Design review of a minibinder against an Hpt domain

This site posed a problem of mixed chemistry: its largely helical surface set nonpolar side chains among acidic, basic and small polar ones. A binder had to cover the former without leaving the latter cut off from water and unpaired. The target was an Hpt domain-containing protein from Cellvibrionaceae, and the starting design was a helical minibinder of 87 residues. All structures were predicted, and the binding outcomes were computed from their interfaces, not measured.

Target sequence: MNESVDTDTLSMLKEVMEDDFQLLVSTFLDDAQLRIPQLFEEFNAGDGEMLRQTAHSLKGSSSNLGAVRLSELCFQVEHRAKENQLDGLEDVLYQVKAEFDQVRSILEGL

Starting binder sequence: SLIKMLEKLLKKEAVPISADFALLYLIVREAPKLTKEEKEKVKKYFEEFKKELEEFIEKNEDEEENEEFLEQLKDIEELIEKHIDNN

Co-folded model of the target and the binder:
Amino acid sequence: MNESVDTDTLSMLKEVMEDDFQLLVSTFLDDAQLRIPQLFEEFNAGDGEMLRQTAHSLKGSSSNLGAVRLSELCFQVEHRAKENQLDGLEDVLYQVKAEFDQVRSILEGL
Amino acid sequence: SLIKMLEKLLKKEAVPISADFALLYLIVREAPKLTKEEKEKVKKYFEEFKKELEEFIEKNEDEEENEEFLEQLKDIEELIEKHIDNN
Repeated sequence: MNESVDTDTLSMLKEVMEDDFQLLVSTFLDDAQLRIPQLFEEFNAGDGEMLRQTAHSLKGSSSNLGAVRLSELCFQVEHRAKENQLDGLEDVLYQVKAEFDQVRSILEGL
Repeated sequence: SLIKMLEKLLKKEAVPISADFALLYLIVREAPKLTKEEKEKVKKYFEEFKKELEEFIEKNEDEEENEEFLEQLKDIEELIEKHIDNN
């Protein structure tokens, strides 16, 4: 089954981290909330290097929290930005935003 | 705070490596808000984490997993140098 988040990873993190899990989650959500508009701004400015850097950072925190689909989308953004291949990338950015909204809903339900 | 959470994670035996990395990625982005003392604590905890992870890698037979860990260590080292060492 293709899921937005790796529920096994999240369950293990929640069990091990106890009260600290909520701080980690809220910190990630706050960071992503700031970075996703930056992706759009950097895309619209044609700033491939900044777009790459912002996507790379979000990919790192996403993958380690088990937000596997969000991480994959961020990788696509990073990879295309690195090659300065911005055509069609706006569709991927909207998928990043939609996936983040779903990840946020899932994480807030924990 | 994130720094106290990192300290706790490094002392626990059963913490997934991904939790340490997730926290490190997030902490280095908070670097402009960190005091000089807090920045030194982040560097100390990262070096301790790095040592333990490198020891794990030496015994771990999954080469793809090891490559991913080493790549992420390099990422965090570069972020620390950029945001913590230079600030």

Each candidate was made from the best design so far and compared with it. Substitutions always refer to the binder.

Candidate 1. A22L enlarged a helix 2 alanine that lay against target N64 and L65. The predicted outcome was a gain of affinity, and the substitution was kept. The leucine touched target L24, S61 and L65, probably filling nonpolar space that alanine left open. Binder K12 also gained a salt bridge to target E18, while some packing elsewhere was lost.

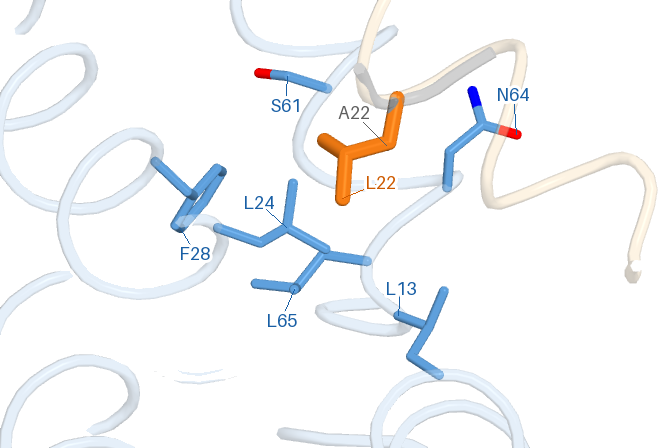
A22L among target L24, S61, N64 and L65, with the old side chain gray, the new one orange and target residues blue. Only one of the repeated predictions is pictured each time, with dashes for its possible hydrogen bonds; the text counts only contacts that most of the models share.

Candidate 2. F21H/D75H replaced a helix 2 phenylalanine that grazed target N64 and a helix 4 aspartate hydrogen-bonded to target H56. The pair was predicted to disfavor binding strongly and was dropped. The binder could not be placed reliably, so its new contacts were unknown. Losing the aspartate's hydrogen bond was a plausible cause, but neither substitution was tested alone.

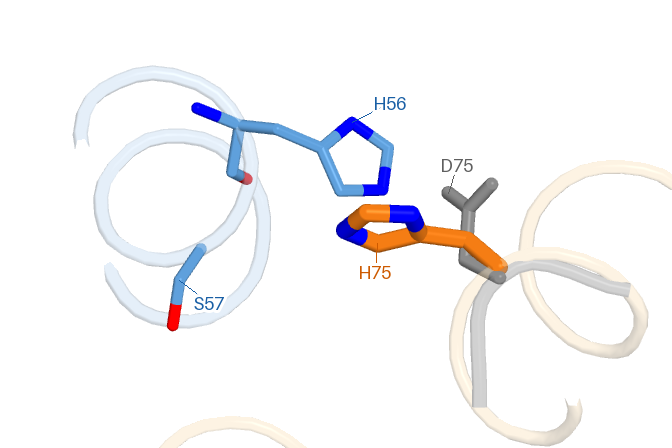
D75H beside target H56 and S57, with the variant laid onto the earlier design's pose.

Candidate 3. L9F/K12V changed a helix 1 leucine touching target M17 and the loop lysine paired with target E18. Against the best design so far, it ranked lower for predicted binding and was set aside. The phenylalanine still met target M17, but the valine had no lasting partner. The lost salt bridge may have outweighed new hydrogen bonds from binder R29 to target S57 and S61.

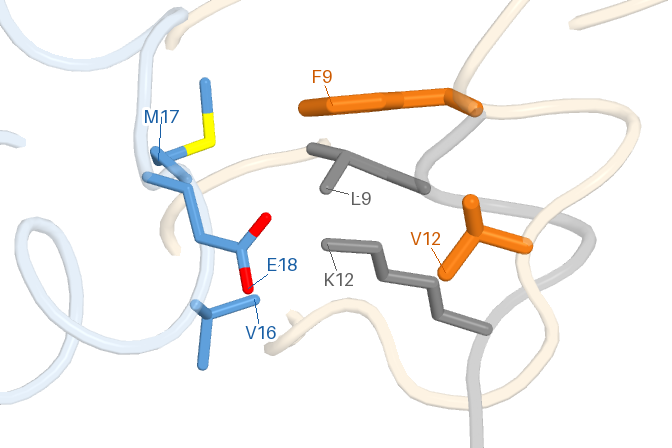
L9F/K12V with target V16, M17 and E18.

Candidate 4. S18Y/D20F altered two helix 2 residues, a serine against target N64 and an aspartate with no persistent target contact. The binder's modelled grip tightened greatly, and both were carried forward. The tyrosine retained target N64 and reached T9, M12 and L13, while the phenylalanine stayed off the interface. Covering that largely nonpolar patch with a ring probably explained the gain, although an indirect contribution from D20F remained possible.

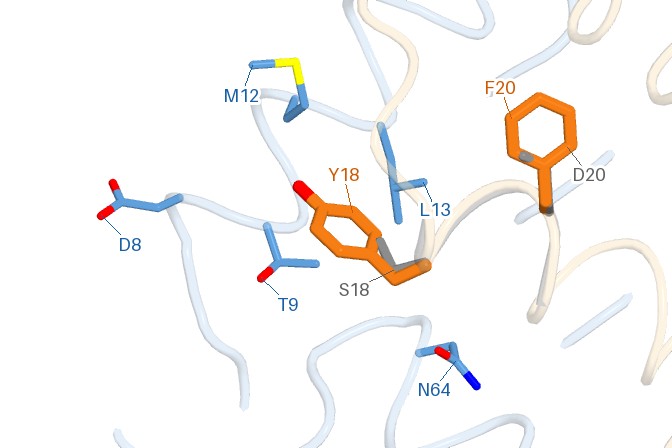
S18Y/D20F with target T9, M12, L13 and N64.

Candidate 5. L23V/R29H, also in helix 2, changed a leucine touching target L24 and an arginine that formed a salt bridge with target D31 but lay near the positive target R35. The calculation returned a gain of affinity, and both were kept. The histidine hydrogen-bonded to target D31 and touched R35 and S57, while the valine brushed target M17 and L24. Relief of charge repulsion may have helped, though the two effects were not separated.

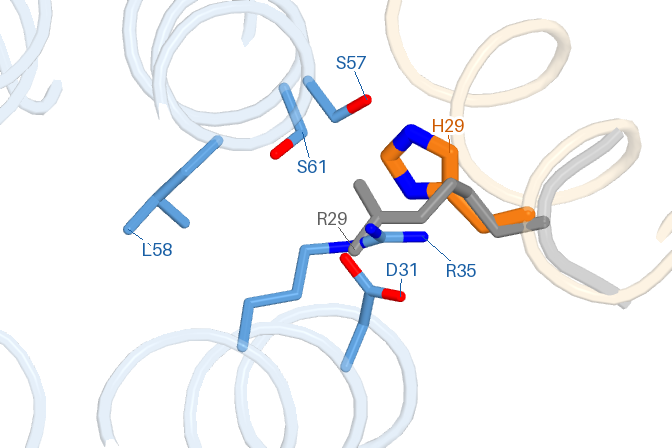
R29H with target D31, R35 and S57.

Candidate 6. V15I lengthened a loop valine that rested on target V16. It was predicted to disfavor binding and was not kept. The isoleucine held no stable contact, binder P16 lost target M12, and binder Y18 lost target T9 and L13. The extra bulk seemed to disturb the loop and its neighbors, despite a new hydrogen bond from binder K12 to the target V16 backbone.

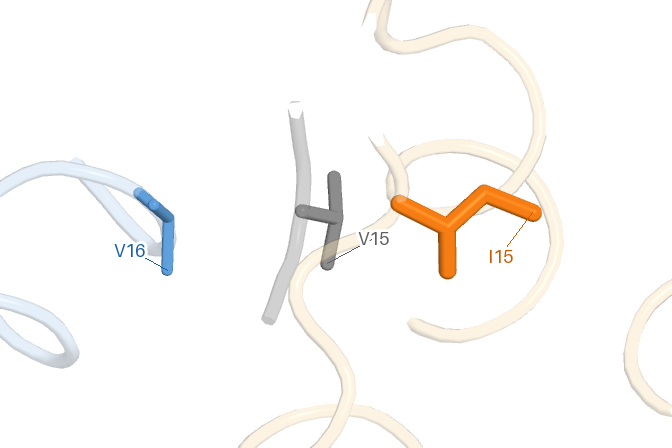
V15I beside target V16.

Candidate 7. Y18I/L26H replaced the tyrosine spanning target T9, M12, L13 and N64, and a helix 2 leucine against target T27, F28 and D31. The variant ranked far below the best design so far for predicted binding and was discarded. No dependable arrangement of the complex emerged. Removing the broad ring or putting a polar group near target F28 could each have been responsible.

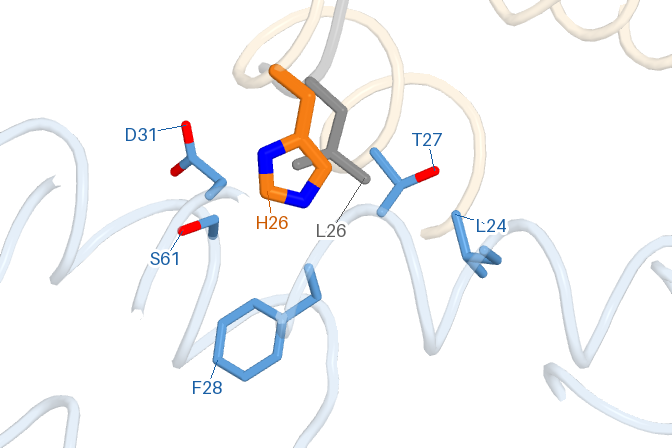
L26H with target T27, F28 and D31.

Candidate 8. L9S/L22R exchanged two leucines, the first touching target M17 and the second seated among target L24, S61, N64 and L65. The predicted grip loosened greatly, so both leucines stayed. The modelled complex was too uncertain to assign contacts. Burying a charge among the target's leucines would probably be costly, and the serine would also offer less nonpolar surface.

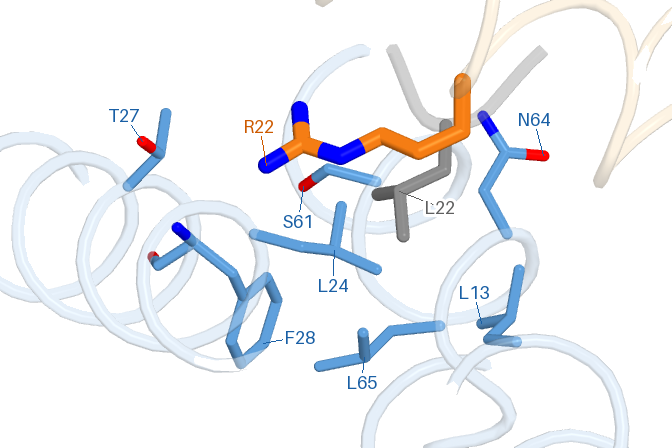
L22R among target L13, L24, F28 and L65.

Candidate 9. M5A/L34Y changed a helix 1 methionine lying across target M17, D20, L23 and L24, and a loop leucine off the interface. A gain of affinity was predicted, and both were adopted. The alanine touched only target D20, and the tyrosine found no partner. However, binder L2, L9 and L22 newly reached target L23, V16 and L13, respectively. A smaller residue at position 5 may have let the helices settle, though L34Y could have contributed.

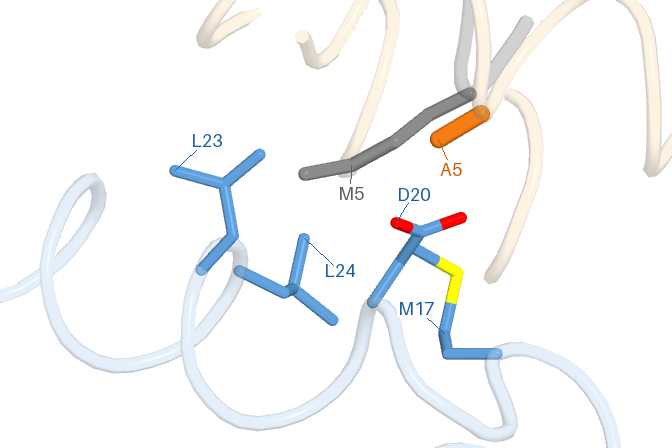
M5A with target M17, D20, L23 and L24.

Candidate 10. K4S replaced a helix 1 lysine that had no regular contact with the target. Its predicted influence on binding was about neutral, and the lysine was retained. The serine made no lasting contact either, suggesting that this charge mattered little to the interface.

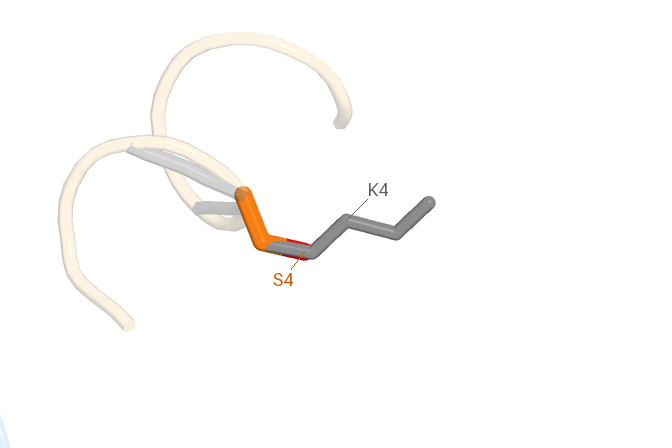
K4S, with no target residue near enough to be drawn.

Candidate 11. E30H/P32D changed two helix 2 residues, a glutamate that skimmed target T27 and a proline away from the target. It ranked far lower for computed binding than the best design so far and was rejected. The binder shifted, with the histidine meeting target L23 and the aspartate unengaged. Binder L2 and L9 lost target T27 and M17, and binder K8 lost its salt bridge to target D20. The weakened helix 1 contacts probably accounted for the decline.

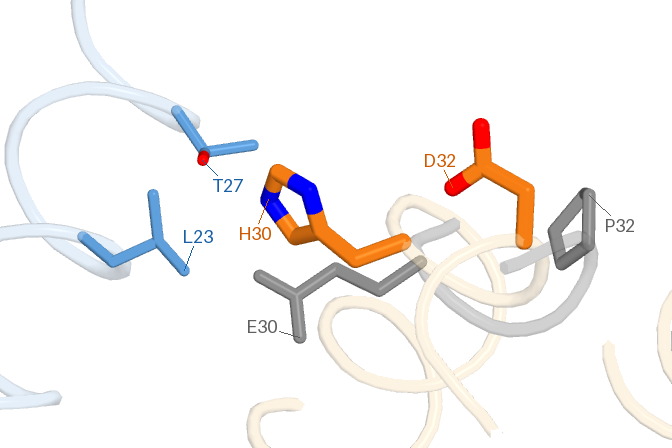
E30H/P32D with target L23 and T27, the old binder laid onto the new pose.

Candidate 12. P32D alone replaced the same noncontacting proline. The modelled grip stayed about as it was, and the substitution was not adopted. The aspartate again found no partner, while contacts elsewhere rearranged, including the loss of target S61 by binder Y25. P32D by itself therefore did not explain the previous result.

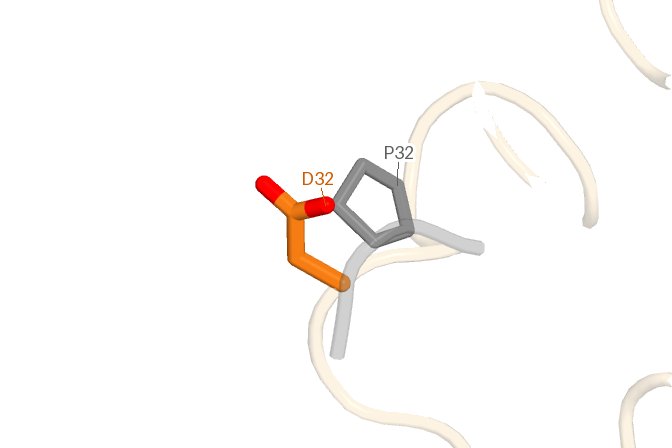
P32D, with no target residue close enough to show.

Candidate 13. F56L/K74E altered a helix 3 phenylalanine and a helix 4 lysine, neither in sustained contact with the target. The prediction was essentially no change in affinity, and neither was carried forward. Both new side chains also stayed off the interface, which probably explained why even a charge reversal was tolerated.

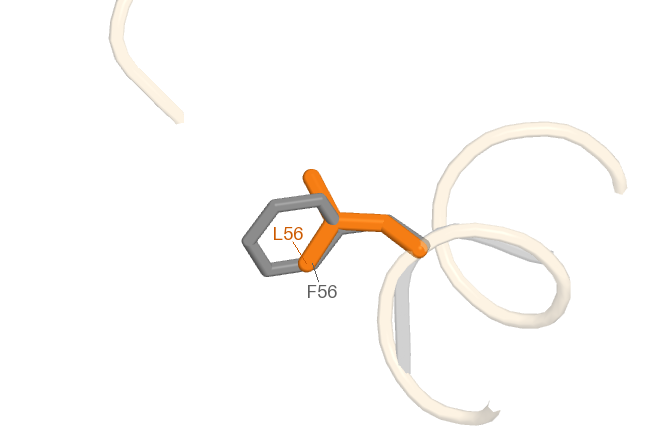
F56L, with no target residue within drawing range.

Candidate 14. I17P/E30H changed a helix 2 isoleucine without a target partner and the glutamate that skimmed target T27. The pair had a roughly neutral influence on predicted binding and was not kept. The proline stayed clear, and the histidine lightly touched target T27 and D31. The loss in candidate 11 thus seemed to arise from combining E30H with P32D, although E30H was never tested alone.

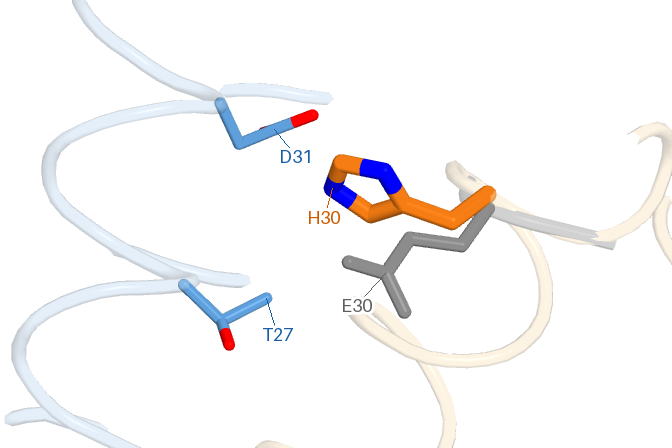
E30H beside target T27 and D31.

Candidate 15. Y25H/Q72R replaced a helix 2 tyrosine lying over target G60 and S61, and a helix 4 glutamine hydrogen-bonded to target N64. Compared with the best design so far, it ranked far lower for predicted binding and was dropped. Both new residues hydrogen-bonded to target N64, but the binder moved and its K8 lost the salt bridge to target D20. The hydrogen bonds apparently could not make up for that displacement and the lost tyrosine packing.

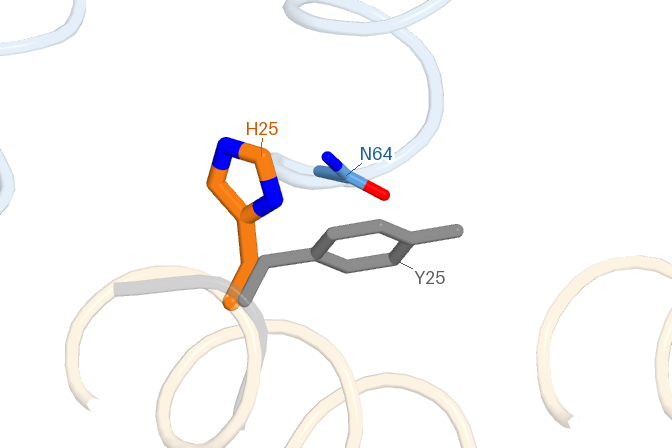
Y25H beside target N64, with the old binder laid onto the new pose.

Candidate 16. A19K/F21V changed two lightly engaged helix 2 residues, an alanine near target L13 and V16 and the phenylalanine near target N64. The computed grip loosened sharply, and the pair was rejected. The lysine met target M12 and the valine target N64, but binder Y18 lost target T9, M12 and L13. The long lysine may have crowded the tyrosine away, or the phenylalanine may have been supporting it.

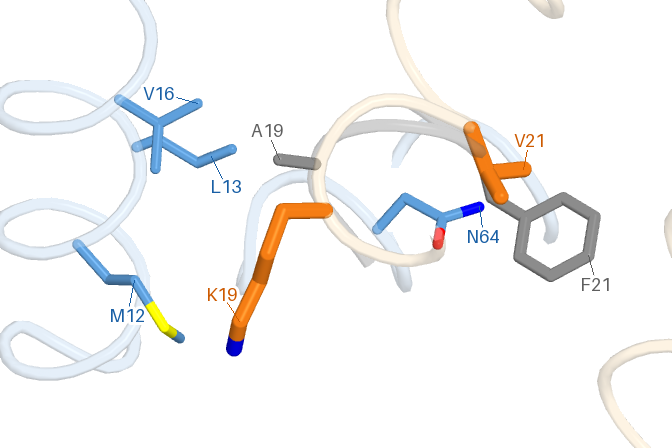
A19K/F21V with target M12, L13, V16 and N64.

Candidate 17. L26N/Q72Y replaced the leucine against target T27, F28 and D31, and the glutamine bonded to target N64. The predicted outcome was a large loss of affinity, and neither was kept. The binder's placement was too uncertain to read contacts. As in candidate 7, a polar residue at position 26 was a suspect, but so was the loss of the glutamine.

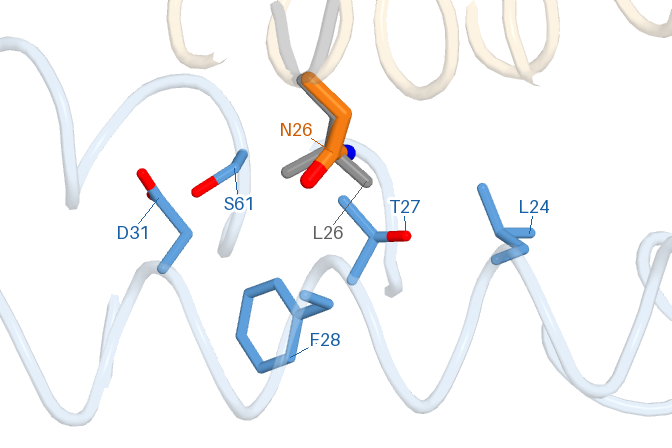
L26N with target T27, F28 and D31, the variant laid onto the earlier design's pose.

Candidate 18. P16R/L22F changed a loop proline resting on target M12 and the leucine surrounded by target L13, L24, S61, N64 and L65. The pair was predicted to disfavor binding strongly and was discarded. The arginine found no stable partner, the phenylalanine traded target L13 for F28, and binder A5, L9 and Y18 lost some packing. The ring may have been too bulky, or the loop may have depended on proline's rigidity.

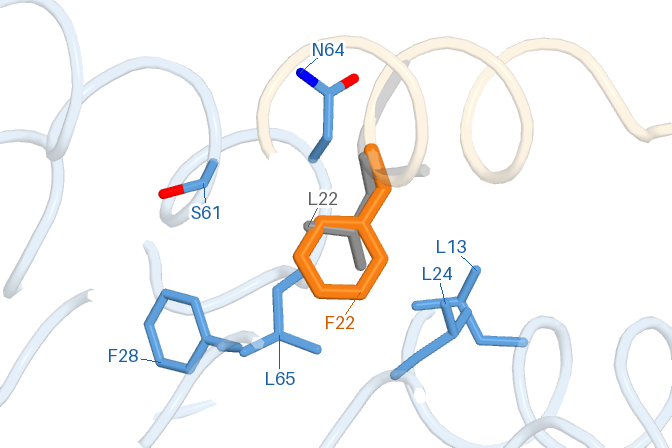
L22F among target L13, L24, F28, S61, N64 and L65.

The best design overall was candidate 9, which carried M5A/S18Y/D20F/A22L/L23V/R29H/L34Y. It ranked far above the start for predicted binding, and its interface was modelled with confidence.

Final binder sequence: SLIKALEKLLKKEAVPIYAFFLVLYLIVHEAPKYTKEEKEKVKKYFEEFKKELEEFIEKNEDEEENEEFLEQLKDIEELIEKHIDNN

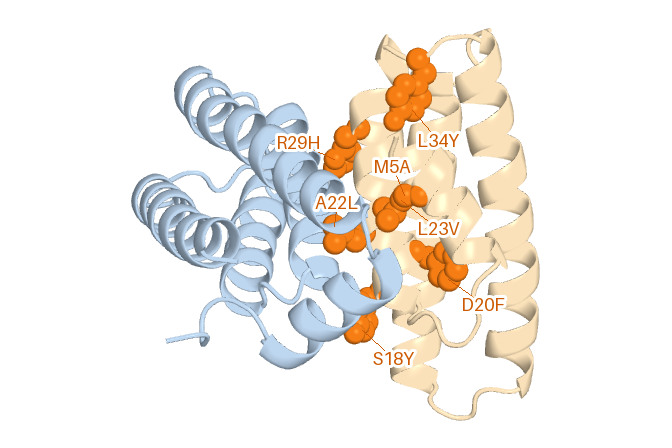
The final complex, with the target pale blue, the binder pale orange and side chains that differ from the start as orange spheres.

For this target, the predictions favored an interface centered on nonpolar and aromatic side chains in binder helix 2. Leucine at position 22, among target L13, L24 and L65, was the only gain traced to a single substitution. Around it, the favored design had tyrosine at 18 over target T9, M12 and L13, valine at 23 beside target M17, tyrosine at 25 over target G60 and S61, and leucine at 26 against target T27 and F28. Binder L2, L9 and P16 extended the nonpolar cover, with a small alanine at 5.

The favored polar contacts were specific pairs. Binder K8 and K12 formed salt bridges with target D20 and E18, while binder H29, Q72 and D75 hydrogen-bonded to target D31, N64 and H56, respectively. Histidine appeared to suit position 29 because it could engage the acid without holding a full positive charge beside target R35.

The predictions argued against even slightly more bulk at binder position 15. They also disfavored candidates with arginine or phenylalanine at 22, polar residues at 26, lysine at 19, the E30H/P32D combination, or replacements for binder K12, P16, Y18, Y25, Q72 or D75. Those warnings came from paired substitutions, so the blame on any one residue remained an inference. The changes tried at positions 4, 56 and 74, off the interface, made little difference to predicted binding.